Scientist: The target is the excisionase family DNA binding protein from Oligosphaera ethanolica: MEVKGTSPRIIEAATGLLQPLAPELTAQNLVEALRQYEPGQRKQYMTRAEAAARMRISLVTLHRLINDGKVKSVRVTPKAVRIDAASVEALLSGNATGNEGRAE

The starting minibinder is: SSERERLEARINKRIERLIKRWKRFARLAREEIGIDPDDLLDALKFALARIARESGSPPKKYKEVIERNKGMDISFREWLREVLEAQLQ

In silico complex, binder last:
């Protein structure tokens, strides 16, 4: 993904959109911050709903997989539990070790 | 409790307005530079976290939330709620 060459029009639009959330934001510091973005970085976590949808299972089944250690979850805030994306992809790719659970 | 309900309604209204603006912006960005909206959002979240870390102005709670939620696979709506609630601290 190529965000480093983002046009002035896109930068100005993003600044205007996000400035109500982040008053310190300027077009200049947004450009500079985007130059530091690591292209192609994969998402490390997903929500429980997203994980269940990705695997095409119910939330109940997802909770069982988590309890069995086949899917890894983490608490990222006091209010937010997320699913380790790598554990989900391992199951989908068939790299899971059969019926035996692997925590973490 | 009616004060809490009015606050929540105000936050929800701001979220809906920002979602509409986001949709227009994401369409523009896809058309102009071909970027996937999810990738664009991820890049913007990382940028905001970096800017907040380097600024002395934002509240501590906002800085914590923006840093914690960068790279997290949550919806734009959920991200907006976390950020807006943090600004009320």

Every structure and binding outcome here comes from computation, not experiment.

The first trial changes binder A47→I and I74→V. A47 rests against target A33 and L34, while I74 grazes target R82. Would this variant be preferred over the starting sequence?

Colleague: No, the start is predicted to bind better and remains the parent sequence. The variant has no reliable placement, perhaps because isoleucine crowds the target helix.

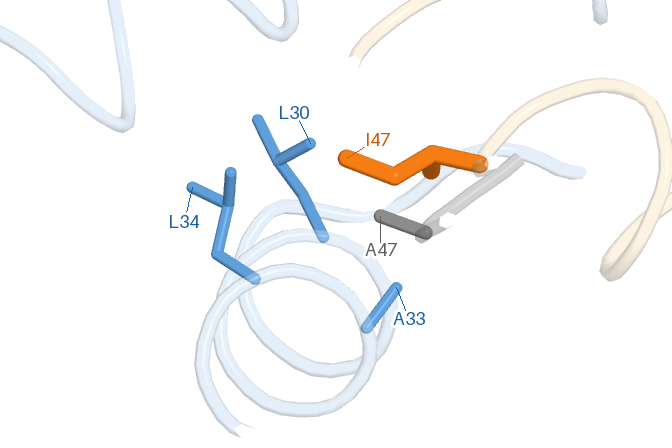
Binder A47→I beside target L30, A33 and L34, with the old side chain gray, the new one orange and target residues blue. Throughout, dashed lines are the polar contacts of just the one model drawn; the text goes by what most predictions agree on, which may be fewer bonds.

Scientist: Binder W22 touches target L17, S55 meets target E24, and A52 brushes it. With W22→Y, A52→N and S55→N, does the binder become less sticky?

Colleague: Yes, less sticky in the prediction. Y22 keeps target L17, but N52 has no steady contact and N55 only skims target E24 and N29. Looser packing around E24 may contribute.

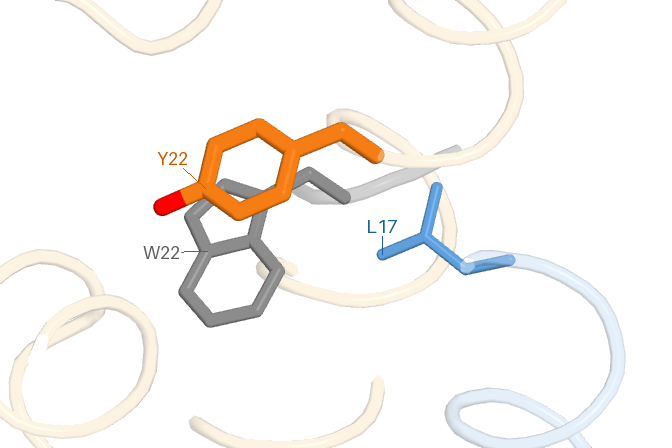
Binder W22→Y beside target L17.

Scientist: Do L48→K and I74→V help or hurt? L48, in binder helix 2, lies against target L25, and I74 grazes target R82.

Colleague: They hurt predicted binding badly, leaving no dependable bound arrangement. Putting a charge against a hydrophobic patch is the likely cost.

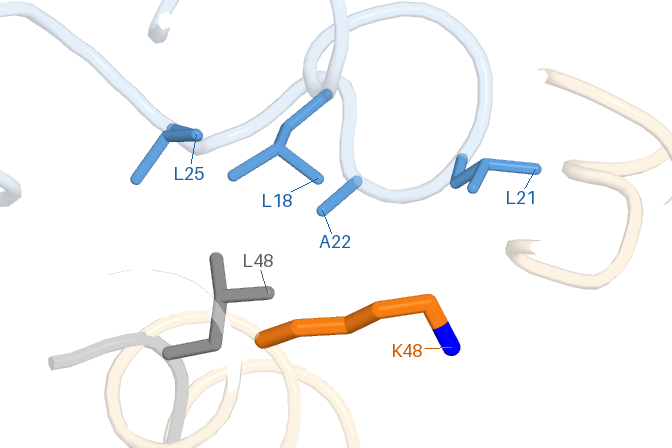
Binder L48→K among target L18, L21, A22 and L25.

Scientist: Binder I33 touches target T6, while E78 has no steady partner. Weaker or stronger with I33→V and E78→Q?

Colleague: Neither, as modelled, so the parent sequence stays. V33 meets target I10 while binder E32 loses it, possibly an even trade.

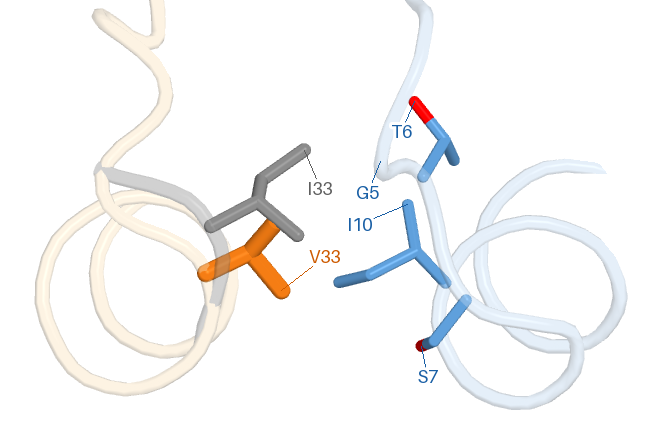
Binder I33→V near target T6 and I10, with the old binder overlaid on the new pose.

Scientist: Binder L28 contacts target R9 and I10, A47 contacts target A33 and L34, and Q87 hydrogen-bonds to target L21's backbone. Is binding gained or reduced with L28→N, A47→L and Q87→A?

Colleague: Predicted binding is greatly reduced, with no trustworthy pose. Lost hydrophobic packing, crowding at 47 and a missing hydrogen bond could each contribute.

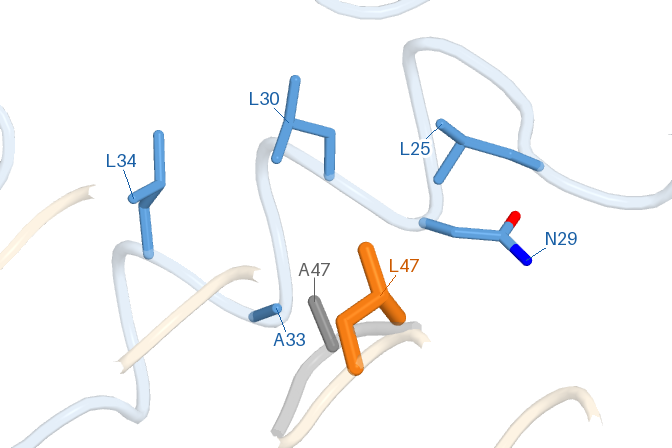
Binder A47→L near target L30, A33 and L34.

Scientist: Binder D42 hydrogen-bonds to target Y37, and I11 makes no steady contact. Would a variant with I11→V and D42→V be preferred?

Colleague: Yes, it is predicted to bind better and becomes the parent sequence. V42 leans on target R42, which gains a salt bridge with binder D39. Valine may suit the nonpolar stem of that arginine, though neither change is tested alone.

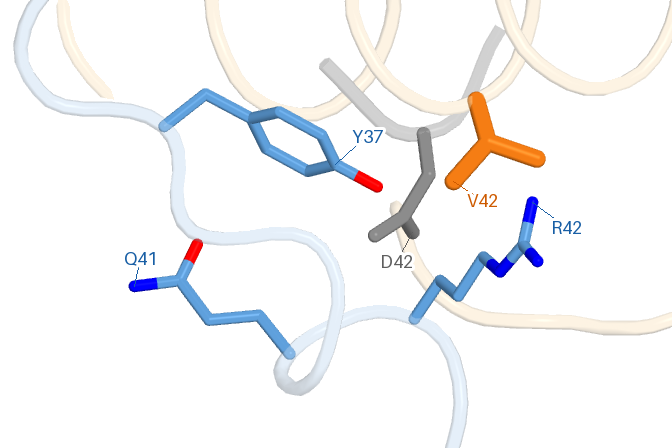
Binder D42→V near target Y37, Q41 and R42.

Scientist: Binder F25 covers target I10, A13, A14 and L17. E32 hydrogen-bonds to target S7, pairs with R9 and touches I10. With F25→L and E32→Y, is the binder less sticky?

Colleague: Yes, it is computed to be less sticky. Leucine reaches only target I10 and A14, and Y32 finds no steady partner. Reduced coverage and the lost salt bridge probably both matter.

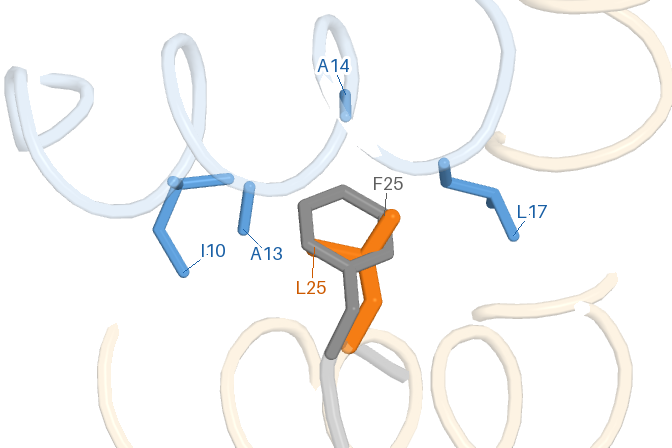
Binder F25→L near target I10, A13, A14 and L17, with the old binder overlaid on the new pose.

Scientist: In binder helix 2, A43 touches target V3 and Y37, and R50 lies along target A33 and Q36. Do A43→L and R50→Q help or hurt?

Colleague: They hurt severely in the prediction, and the binder cannot be placed with confidence. Glutamine may fail to replace the packing of arginine's long side chain, but leucine's share is unknown.

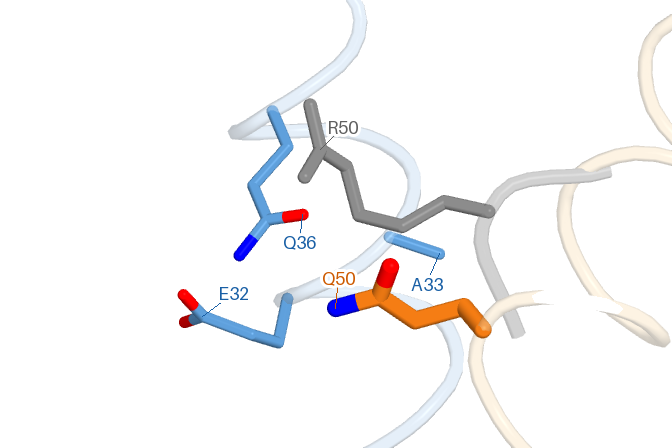
Binder R50→Q near target E32, A33 and Q36.

Scientist: Weaker or stronger with F25→L and R50→E? Binder F25 spans target I10, A13, A14 and L17, and R50 meets target A33 and Q36.

Colleague: Far weaker, by prediction, with no reliable pose. Shortening both side chains may loosen two binder helices at once, and the charge reversal could add to that.

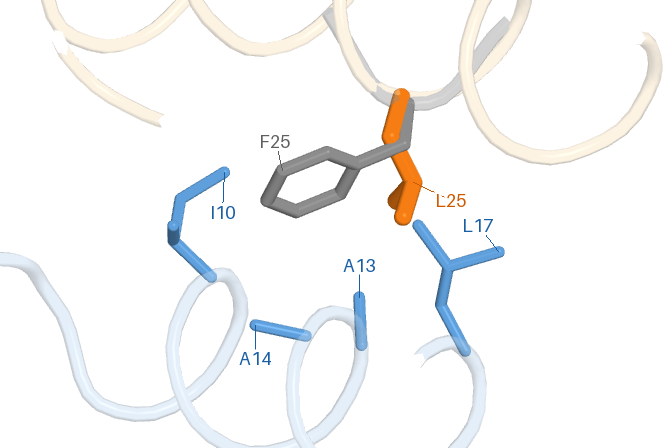
Binder F25→L near target I10, A13, A14 and L17, with the variant overlaid on the earlier pose.

Scientist: Binder L28 touches target I10, and N69 brushes target V76. Is binding gained or reduced with L28→E and N69→Y?

Colleague: Neither; predicted binding is about unchanged, and the parent sequence stays. E28 only grazes target I10, and Y69 has no steady contact, suggesting these positions contribute little here.

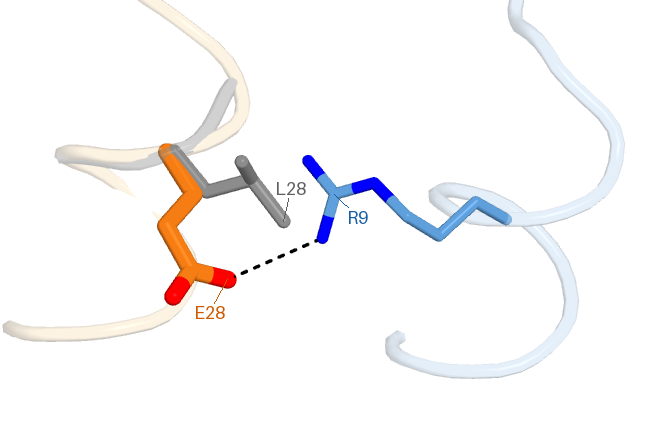
Binder L28→E beside target R9, with the old binder overlaid on the new pose.

Scientist: Binder A43 meets target V3 and Y37, and loop residue P58 meets target E24. Would a variant with A43→R and P58→M be preferred?

Colleague: Yes, it is expected to bind better and becomes the parent sequence. R43 keeps target Y37, M58 reaches target A22, and binder helix 1 gains some contacts while losing others. The longer side chains may seat the binder better.

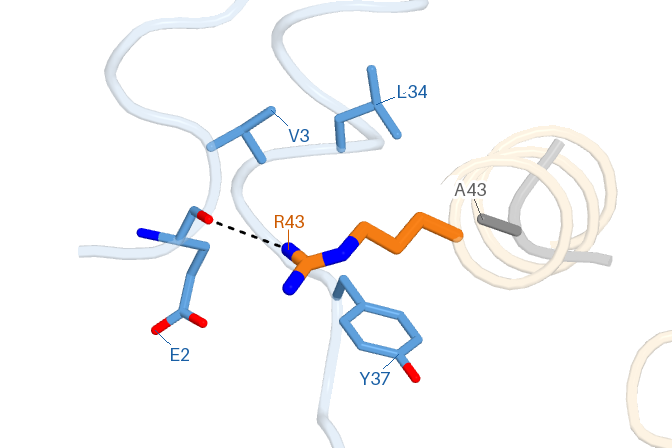
Binder A43→R near target V3, L34 and Y37.

Scientist: Binder A47 contacts target A33 and L34, M72 contacts target Y45 and V76, and L80 skims target L21. With A47→L, M72→Q and L80→Y, does the binder become less sticky?

Colleague: Yes, far less sticky as modelled. The binder shifts, L47 keeps only target A33, and Q72 disengages, although Y80 hydrogen-bonds to target L17's backbone. Each trial enlarging residue 47 fares worse, suggesting limited room, though none isolates it.

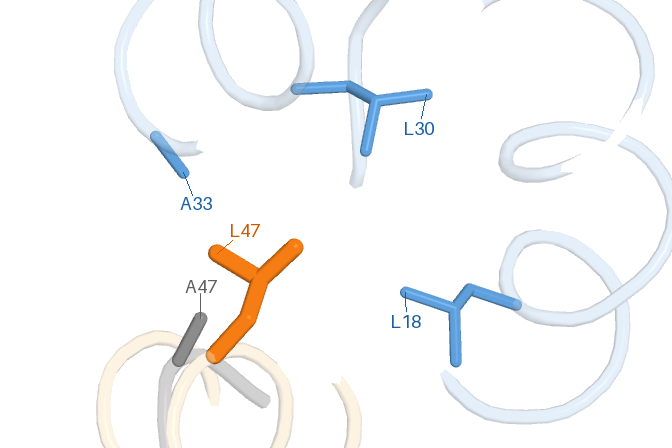
Binder A47→L near target L18, L30 and A33, with the old binder overlaid on the new pose.

Scientist: Binder F25 covers target I10, A13 and A14, R43 touches target Y37, and D73 has no steady contact. Do F25→M, R43→E and D73→E help or hurt?

Colleague: Neither, in the prediction, so they are not kept. M25 covers target A13, A14 and L17, E43 retains Y37, and E73 brushes target Y45 and R82. Methionine seems a fair substitute, and positive charge at 43 appears dispensable.

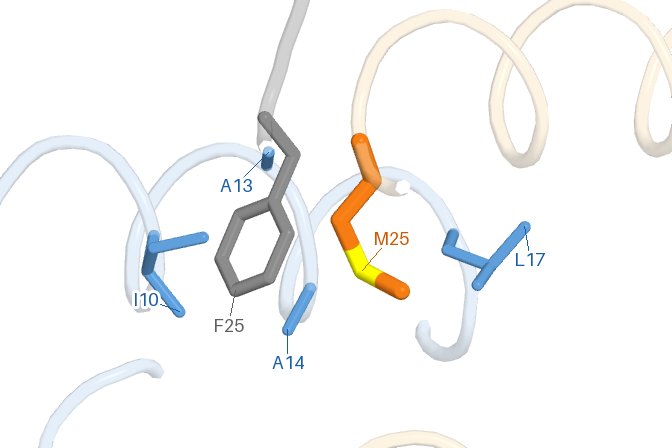
Binder F25→M near target I10, A13, A14 and L17.

Scientist: Binder R68 and G71 hydrogen-bond to the backbones of target R75 and Q44, respectively, and M72 touches target Y45 and V76. Is binding gained or reduced with R68→I, G71→L and M72→S?

Colleague: Predicted binding is gained, and this becomes the parent sequence. I68 nestles against target Y45, V76, A80 and R82, and L71 against target Y37, Q41 and K43. S72 has no steady contact, so the new hydrophobic packing plausibly outweighs losing methionine.

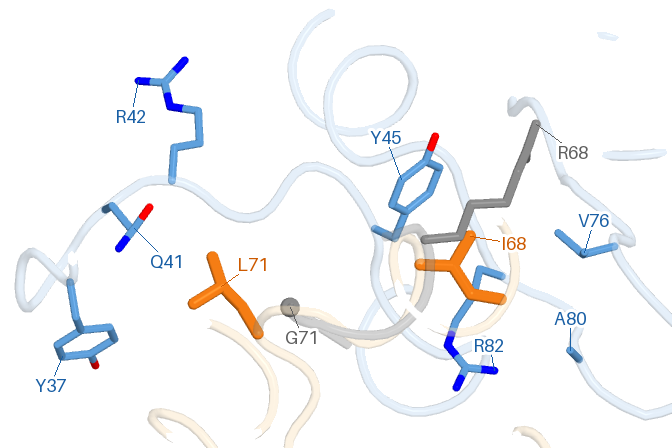
Binder R68→I and G71→L near target Y37, Q41, Y45, V76, A80 and R82.

Scientist: Binder F25 lies across target I10, A13, A14 and L17, and F76 also touches L17. Would a variant with F25→A and F76→P be preferred?

Colleague: No, the parent sequence is predicted to bind better. A25 scarcely reaches the patch, and P76 loses contact. Alanine is probably too small, and proline may disturb binder helix 4.

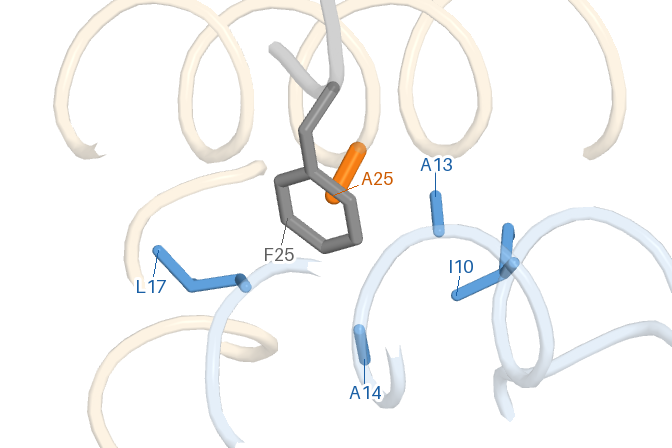
Binder F25→A near target I10, A13, A14 and L17.

Scientist: Binder S55 hydrogen-bonds to target E24, and L84 presses against target L21. With S55→K and L84→R, is the binder less sticky?

Colleague: Yes, much less sticky by prediction. K55 touches target E24 without a salt bridge, and R84 only grazes L21. Losing the hydrogen bond and putting charge beside that leucine are the likely costs.

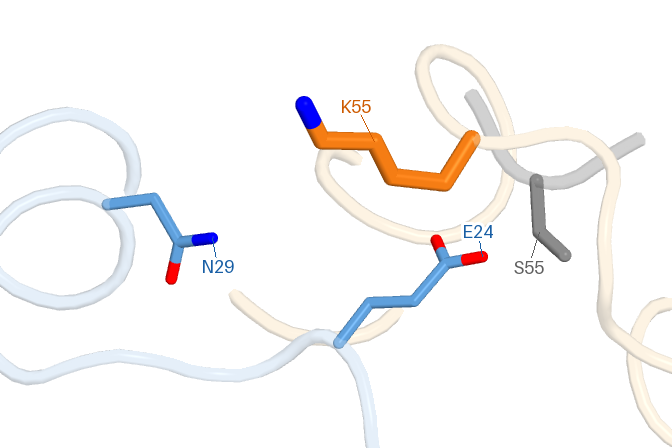
Binder S55→K near target E24 and N29.

Scientist: Which design is best overall?

Colleague: The one carrying I11→V, D42→V, A43→R, P58→M, R68→I, G71→L and M72→S. It has a confidently modelled interface and is predicted to bind far better than the start: SSERERLEARVNKRIERLIKRWKRFARLAREEIGIDPDDLLVRLKFALARIARESGSMPKKYKEVIEINKLSDISFREWLREVLEAQLQ

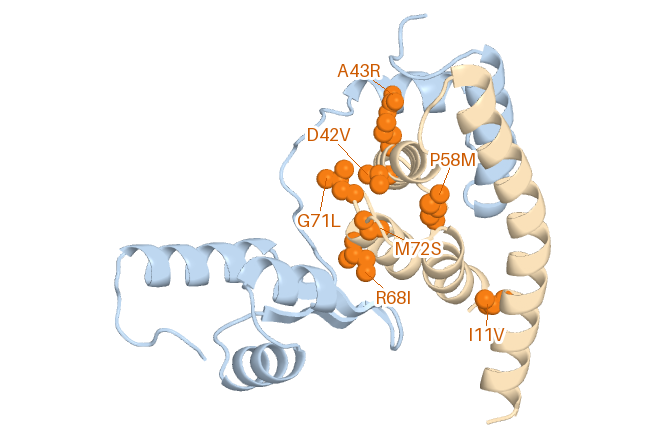
The final complex, with the target pale blue, the binder pale orange and side chains that differ from the start as orange spheres.

Scientist: What does this target want from a binder?

Colleague: The predictions favor broad hydrophobic coverage, though grouped changes make each position's role an inference. Binder position 25 suits phenylalanine or methionine over target A13, A14 and L17. Leucines at 48 and 84 cover target L21, while I68 and L71 extend packing to the target's strands and the loop around Y37.

They also favor a small A47 and a long R50 against target A33, and S55 hydrogen-bonding to target E24. Binder positions 28 and 43 appear to tolerate charge. Avoid bulk at 47, leucine or alanine at 25, positive charge at 48 or 84, and proline at 76.